The surface this binder covered was a stretch of helices on a bacterial rubrerythrin diiron-binding domain, where charged and polar side chains lay among leucines and phenylalanines.

Here is the target: MSEEGMVALLKDALQLEIEGWLFYRDATGTLPEGAVRDVFVYLTEQEEKHRQYINKELDHVQAGSMLDITGLGALKETTHDEVLVDAVRSAKDLSQHEASAIHTGMLLERNSWEFYHTAAQKATQPDEASLYRQLEEWEKLHLHLLEKAYDLLKERIWAENRFAPF

And here is the starting binder, a nanobody: EVQLVESGGGLVQAGGSLRLSCAASGSLEGSFSMRWYRQAPGKQRELVASIINGVLTVYVDSVKGRFTISRDNAENTLYLQMNSLKPEDTAVYYCWDQREDGGIKSYWGQGTQVTVSS

Here is the predicted structure of the unmutated complex.
């Protein structure tokens, strides 16, 4: 892939991360305090880290430098989705608004995952391919977190409807 | 492949309104995300608004509360209603569409000029 092709993919990646960041941040402002809002705060922070990293790499490449993936390790998500999932499992007053927000987030993360999967296949340089594979894996983790949360919400909503009245 | 054609740009006084349209050559039902971008003279192209999965809208802070993105699936048209326009909104506005077509593919319109005079 040419330098022009790499710059184009990085620009597309940056816009994807900006869209995700805006969604999670804005959704946080409309969600009630609780476990689902905490998941969205976490995802807002992760999308911002991805955005900043990609912007830094784009600046490097446009200045004629090679990709510098030595900082990828600092972005690695080392925890912590189990704590967030446990908080969702324990939450009492979950709503259709929260379920809808999670479902939309799942669609965003699937789109991001598929974008990075394709970008990794197009990459011709090892460091470029490694960058996109790592971003693909992080978006998979975000999707998995949201899927767990969504499944828990669906189980509760469905169970409540099946047992009404007592 | 999808072709996108923007219209509705023009010259308007500050505080005024414009409605941009983006006609698509194919069904909007196939689109995951559509966006409006803008590019002011001497600046990089920037996101303005997105409509995701046909229903979820997000806006950059500088236009939030003033601009509204929407789409009409029957007319295969994306809209941007721009109210309370400011001189800093002066730019070429571009329509953008992303969909699955043998991989994730993006399509751009040619742009329409919006000029806001003080």
């Amino acid at each position: 892939m040419s330098e022009e092709g790499m710059v184009a993919l990085l620009k597309d990646a940056l816009q994807l991360e900006i869209e995700g960041w805006l969604f999670y941040r804005d959704a946080t402002g409309t969600l009630p305090e609780g476990a689902v809002r905490d998941v969205f705060v976490y995802l807002t922070e992760q999308e911002e880290k991805h955005r900043q990293y990609i912007n830094k790499e784009l600046d490097h490449v446009q200045a004629g430098s090679m990709l510098d993936i030595t900082g990828l390790g600092a972005l690695k998500e080392t925890t912590h989705d189990e704590v967030l999932v446990d908080a969702v499992r324990s939450a009492k007053d979950l709503s259709q608004h929260e379920a809808s927000a999670i479902h939309t987030g799942m669609l965003l993360e699937r789109n991001s995952w598929e974008f990075y999967h394709t970008a990794a296949q197009k990459a011709t340089q090892p460091d470029e391919a490694s960058l996109y594979r790592q971003l693909e894996e992080w978006e998979k983790l975000h999707l998995h977190l949201l899927e767990k949360a969504y499944d828990l919400l669906k189980e509760r909503i469905w169970a409540e409807n099946r047992f009404a009245p007592f | 492949e999808v072709q996108l054609v923007e219209s509705g740009g023009g010259l308007v006084q500050a505080g005024g309104s414009l409605r941009l349209s983006c006609a698509a050559s194919g069904s909007l039902e196939g689109s995951f995300s559509m966006r409006w971008y803008r590019q002011a003279p001497g600046k990089q192209r920037e996101l303005v608004a997105s409509i995701i999965n046909g229903v979820l809208t997000v806006y950059v802070d500088s236009v939030k509360g003033r601009f509204t993105i929407s789409r009409d699936n029957a007319e295969n048209t994306l809209y941007l209603q721009m109210n309370s326009l400011k001189p800093e909104d002066t730019a070429v506005y571009y329509c953008w569409d992303q969909r699955e077509d043998g991989g994730i593919k993006s399509y751009w319109g040619q742009g329409t000029q919006v000029t806001v005079s003080s």

We number each chain sequentially, without an antibody numbering scheme. Every structure and outcome you will meet came from a structural model, so treat them as plausible but untested predictions.

At the outset, binder R35 and S50 met target E19, and I52 lay against target E19 and L108. Binder Y37, L56, V58 and I104 rested on target Q15, T104, L22 and the E114/F115 pair, respectively. Framework D61 and K64 formed salt bridges with target R25 and D26. Each trial altered the best binder so far, which we call the incumbent.

## Trial 1: S50A/N53S

The complex between the target and the S50A/N53S variant was predicted to be less tight than the incumbent's. In CDR2, S50 had hydrogen-bonded to target E19, while N53 only grazed target L107. Alanine has no hydroxyl to offer, which may explain why the model found no reliable pose.

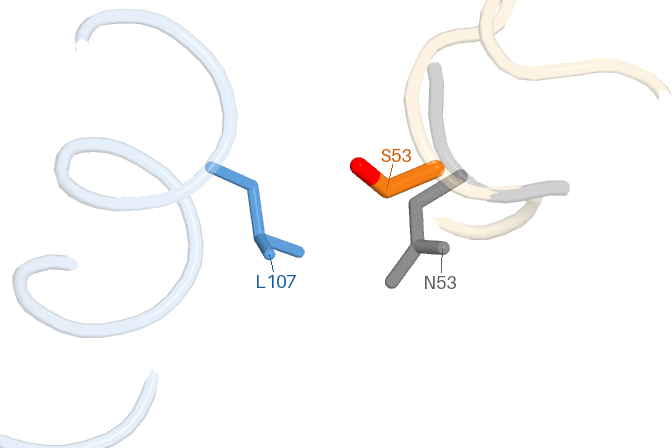
N53S is overlaid on the earlier pose near target L107, with the old side chain gray, the new one orange and target residues blue. In every panel, a dashed line is a polar contact in that particular model; the text follows the consensus of the predictions, so the two can differ.

## Trial 2: S50D/N53G

For S50D/N53G, the computed binding was weaker than the incumbent's, and the placement was again uncertain. Aspartate would set a negative charge beside target E19, a likely repulsion, although glycine at 53 could also have loosened the loop.

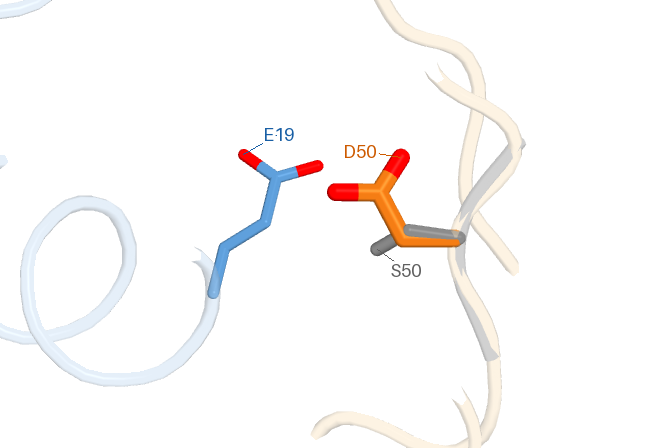
S50D is overlaid on the earlier pose beside target E19.

## Trial 3: S50H

With S50H in place, the binder appeared to underperform the incumbent, yielding no dependable model of the complex. This time the serine was replaced alone. Histidine can hydrogen-bond too, so the site by target E19 probably required a small donor.

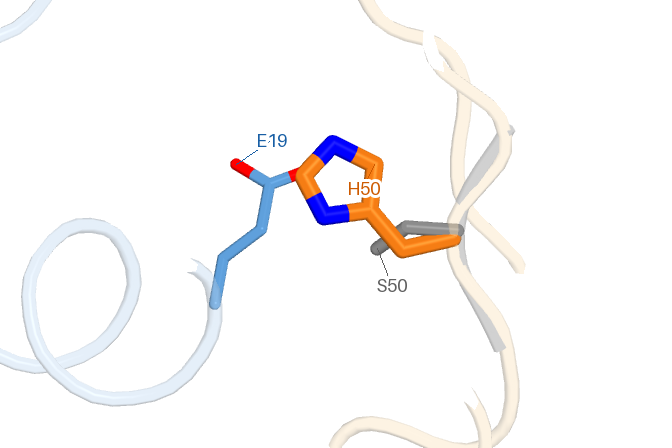
S50H is set into the earlier pose next to target E19.

## Trial 4: S50W/L56R

The S50W/L56R variant was predicted to bind less tightly than the incumbent. Tryptophan put bulk where serine had met target E19, and arginine put charge where CDR2's L56 had leaned on target T104. Either could account for the unresolved pose.

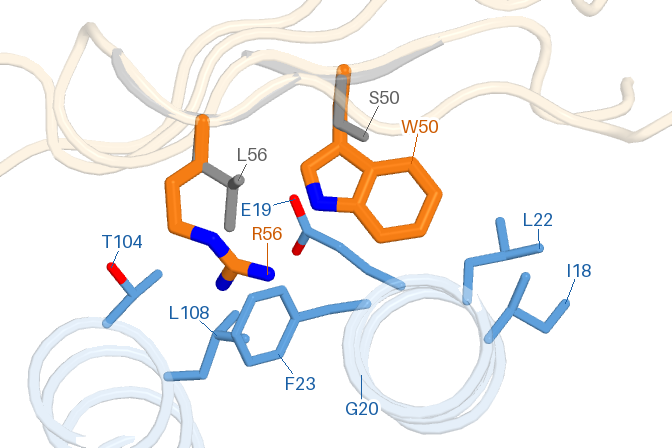
S50W/L56R is laid onto the earlier pose near target E19, F23 and T104.

## Trial 5: I52W/V58N

Next came I52W/V58N, whose modelled binding was weaker than the incumbent's. These CDR2 residues had supplied compact, nonpolar surfaces, I52 to target E19 and L108, and V58 to target L22. With one enlarged and the other made polar, the binder could not be placed reliably.

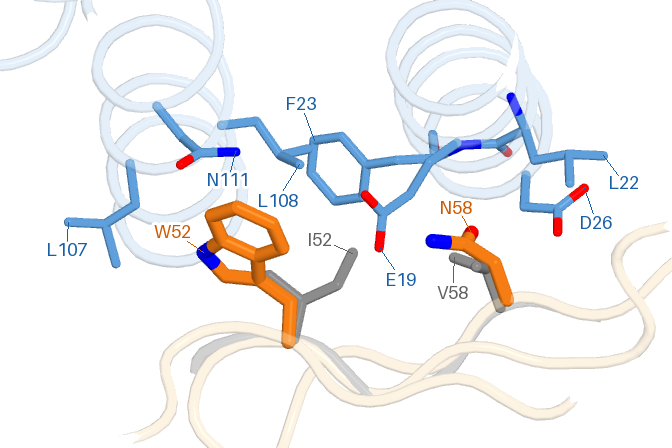
I52W/V58N is overlaid on the earlier pose near target E19, L22 and L108.

## Trial 6: S33A/R35K

Carrying S33A/R35K, the binder was expected to fall short of the incumbent, and no trustworthy pose emerged. In CDR1, S33 had merely brushed target E19, whereas R35 formed a salt bridge with it. Lysine keeps the charge, so arginine's reach and geometry may have mattered, though S33A clouds that inference.

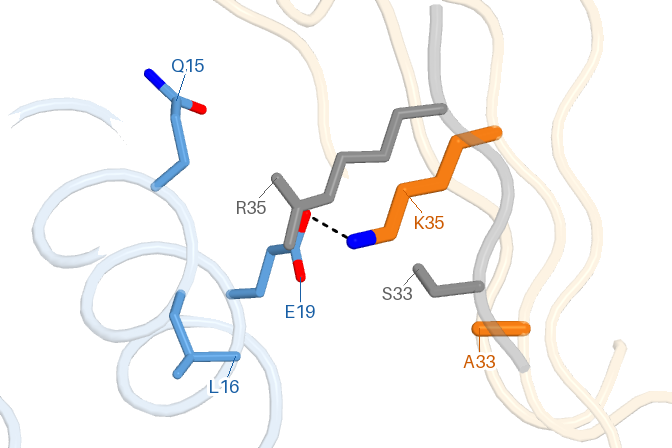
S33A/R35K is shown with target Q15, L16 and E19.

## Trial 7: L56I

The L56I complex was predicted to be tighter than the incumbent's. Leucine had rested on target T104, and isoleucine kept that contact while adding target F23. Moving the branch closer to the backbone apparently suited this hydrophobic patch. L56I was carried forward.

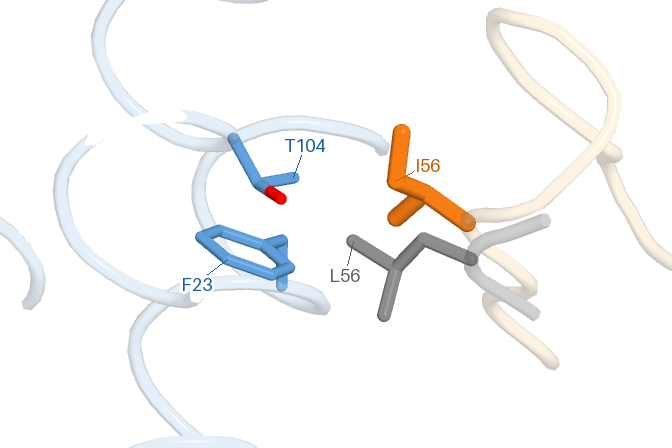
L56I is shown against target F23 and T104.

## Trial 8: I56V/V58Y

For I56V/V58Y, predicted binding was far weaker than the incumbent's. Binder I56 and V58 had shared target F23, with T104 and L22 on either side. Shrinking one and enlarging the other plausibly spoiled that fit, and the model settled on no clear arrangement.

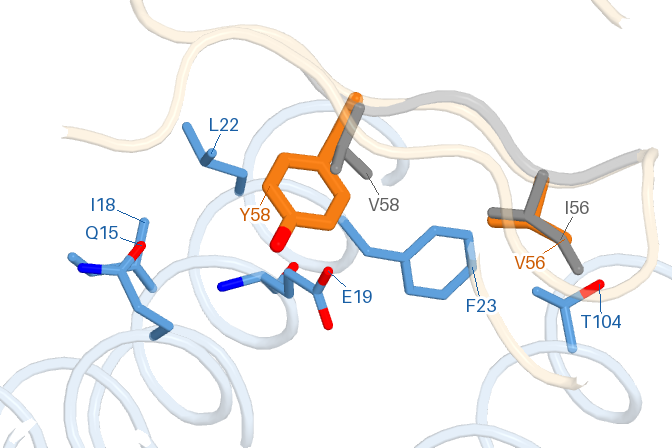
I56V/V58Y is placed on the earlier pose near target L22, F23 and T104.

## Trial 9: F32Y/Y59R

With F32Y/Y59R, the modelled binder underperformed the incumbent. CDR1's F32 had pressed against target N111, but tyrosine only skimmed N111 and E114. Position 59, in CDR2, hardly reached target L22 before or after. The added hydroxyl at 32 is the likelier culprit, though it was not tested alone.

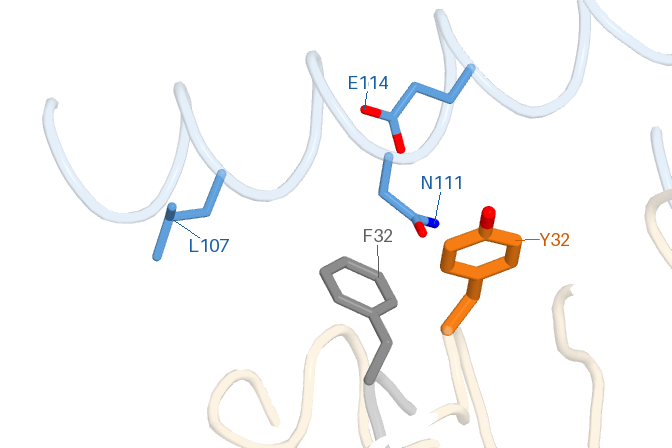
F32Y is shown near target L107, N111 and E114.

## Trial 10: S33R/Y59F

The S33R/Y59F variant was predicted to bind far more tightly than the incumbent. Where serine had scarcely met target E19, arginine lay along target L16 and E19, formed a salt bridge with E19, and hydrogen-bonded to target N111 and S112. Its long chain and charged tip thus linked two helices. Binder F59 stayed peripheral, near target L22 and D26. The contacts point toward arginine, but the substitutions arrived together, and both were kept.

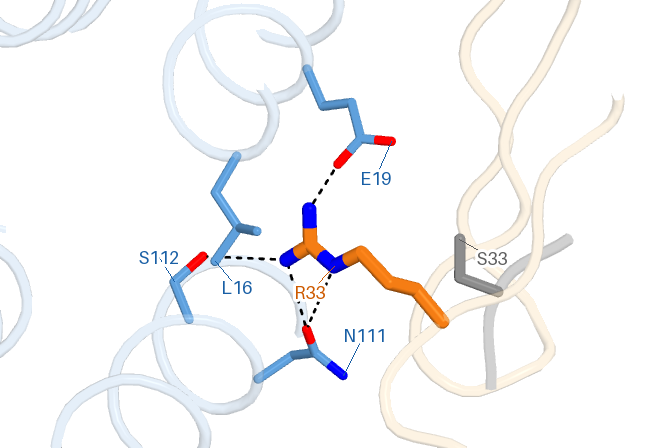
S33R is shown among target L16, E19, N111 and S112.

## Trial 11: R35F/I56Y

Then came R35F/I56Y, with computed binding far weaker than the incumbent's. Phenylalanine gave up R35's contact with target Q15 and its salt bridge to E19. Tyrosine kept target F23 and T104 and reached H97, S100 and A101, hydrogen-bonding to the last two, but abandoned L107 and L108.

The pose shifted. Binder R45 and L47 found new partners, while R33 lost target N111 and I104 lost target F115. Fresh contacts apparently could not make up for the old ones.

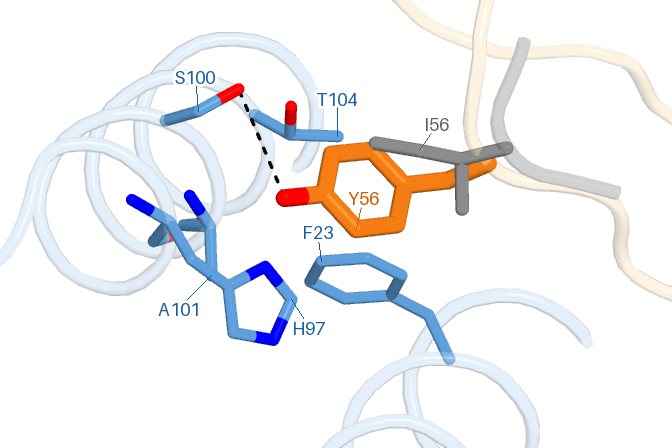
I56Y is shown near target F23, H97, S100, A101 and T104, with the old binder laid onto the new pose.

## Trial 12: I104V/S106I

With I104V/S106I in CDR3, the binder was predicted to trail the incumbent badly. I104 had covered target F115, T118 and A119, and the shorter valine retained only T118. Position 106, previously without a stable partner, just grazed target D12, and binder V58 lost target F23. Reduced hydrophobic coverage is a reasonable explanation.

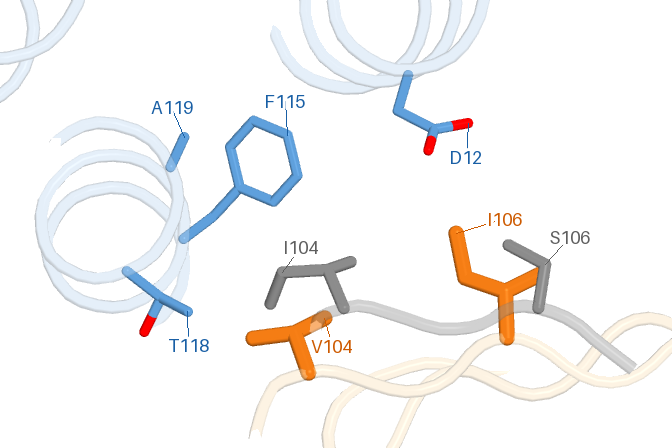
I104V/S106I is shown with target D12, F115, T118 and A119.

## Trial 13: R33H/G103D

The R33H/G103D complex was modelled as less tight than the incumbent's. Histidine, shorter and usually neutral, reduced arginine's network to a hydrogen bond with target E19. In CDR3, aspartate remained at the fringe of target K122, much as glycine had, and brushed T118, offering little evident compensation.

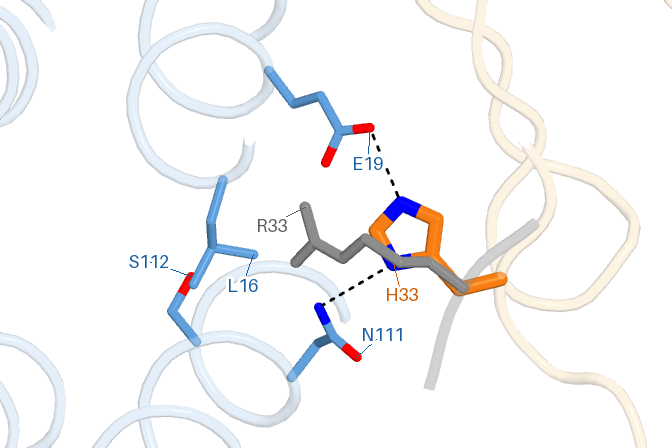
R33H is shown with target L16, E19, N111 and S112.

## Trial 14: F32L/R33K

For F32L/R33K, expected binding was far weaker than the incumbent's. F32 had by now been lying on target E114 and F115, with a backbone hydrogen bond to N111, and leucine held none of these. Lysine preserved the salt bridge to target E19 but lost L16, N111 and S112. The binder shifted, gaining framework contacts through Q44 and L47 as I104 left target F115. Positive charge alone did not preserve the network.

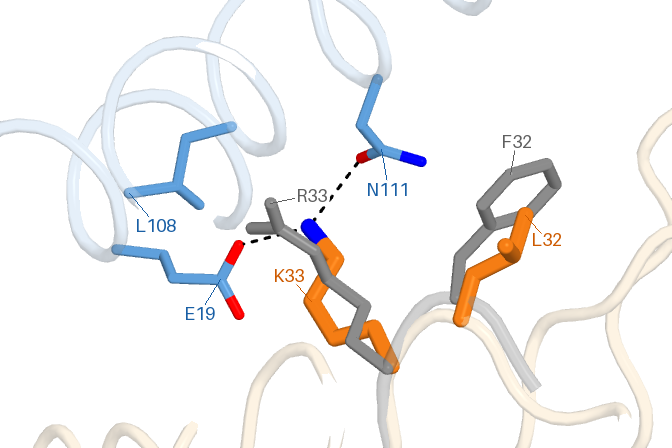
F32L/R33K is shown near target E19, L108 and N111, with the old binder laid onto the new pose.

## Trial 15: R33K/V58N

Given R33K/V58N, the binder appeared to fall far below the incumbent, with no credible pose. Lysine lacks the branched tip with which arginine had joined target E19, N111 and S112. Asparagine, meanwhile, made V58's contact with target E19 and F23 polar. Both may have contributed.

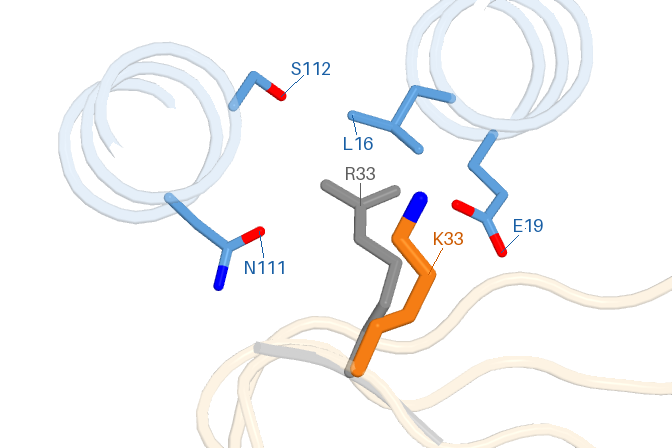
R33K is overlaid on the earlier pose among target L16, E19, N111 and S112.

## Trial 16: F59I

The F59I variant was predicted to bind about as tightly as the incumbent. Both side chains only skirted target L22 and D26, so the ring seemed dispensable, even though binder V58 lost target F23. The incumbent kept F59.

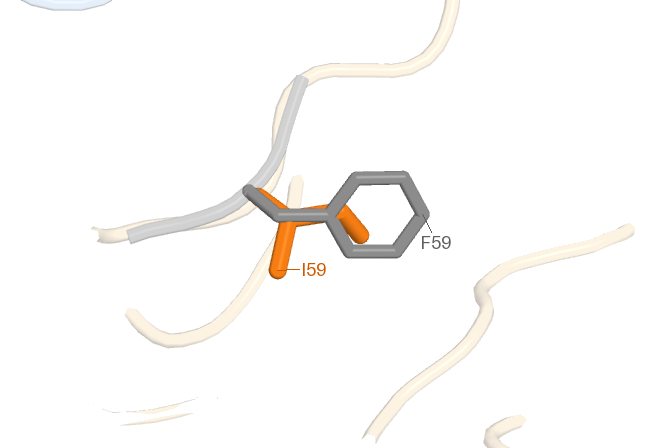
F59I is shown with no target residue close enough to draw.

## Trial 17: I52L

For I52L, modelled binding was on par with the incumbent's. Leucine, like isoleucine, rested on target N111. Neighboring binder N53 gained hydrogen bonds to target N111 and the L107 backbone, and the contacts do not explain why these brought no benefit. I52 stayed.

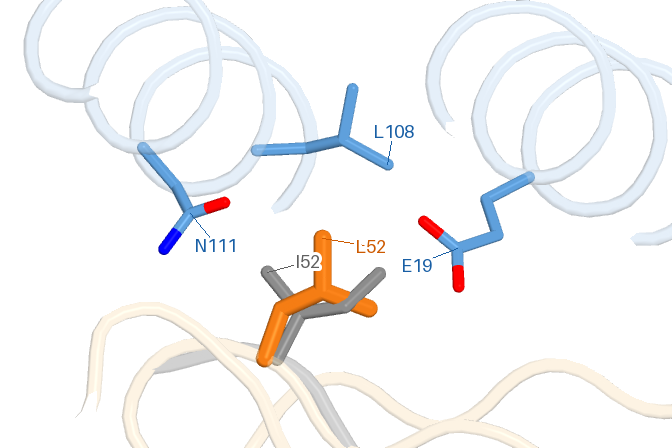
I52L is shown beside target E19, L108 and N111.

## Trial 18: N53A/I104L

With N53A/I104L in place, the binder was predicted to outbind the incumbent. N53 had grazed target L107 and N111, and alanine grazed only N111. Leucine covered target F115, T118 and A119 just as isoleucine had, while binder I52 regained target E19. These small differences do not reveal which substitution helped. Both were kept.

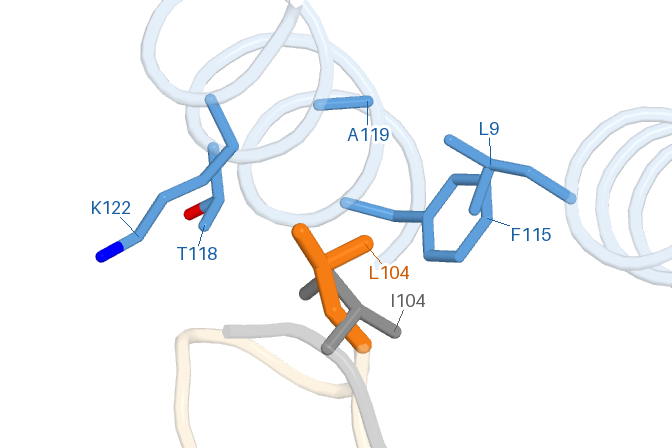
I104L is shown near target F115, T118 and A119.

## What this target asks of a binder

The best design combined S33R, N53A, L56I, Y59F and I104L. It had a confidently modelled interface and was predicted to bind far better than the start.

Here is its sequence: EVQLVESGGGLVQAGGSLRLSCAASGSLEGSFRMRWYRQAPGKQRELVASIIAGVITVFVDSVKGRFTISRDNAENTLYLQMNSLKPEDTAVYYCWDQREDGGLKSYWGQGTQVTVSS

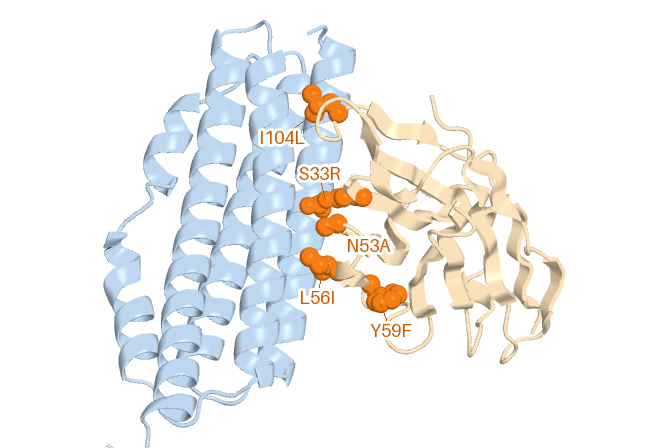
The final complex shows the target in pale blue and the binder in pale orange, with side chains that differ from the start as orange spheres.

The predictions favored surrounding target E19 with binder R33, R35 and a small hydroxyl at S50, with R33 also reaching target N111 and S112. Around that polar center, they favored well-fitted hydrophobic residues: phenylalanine at 32 against target N111, E114 and F115, isoleucine or leucine at 52, isoleucine at 56 and valine at 58 around target F23, and leucine or isoleucine at 104 over target F115, T118 and A119. Binder D61 and K64 kept their salt bridges to target R25 and D26, though neither was varied, and position 59 accepted either phenylalanine or isoleucine.

The predictions argued against replacing S50 or either arginine, even with lysine for the latter, against bulky aromatics at 52, 56 or 58, against a polar residue at 58, and against shortening 104. Most of those warnings came from paired substitutions, so the blame on any single position remains an inference.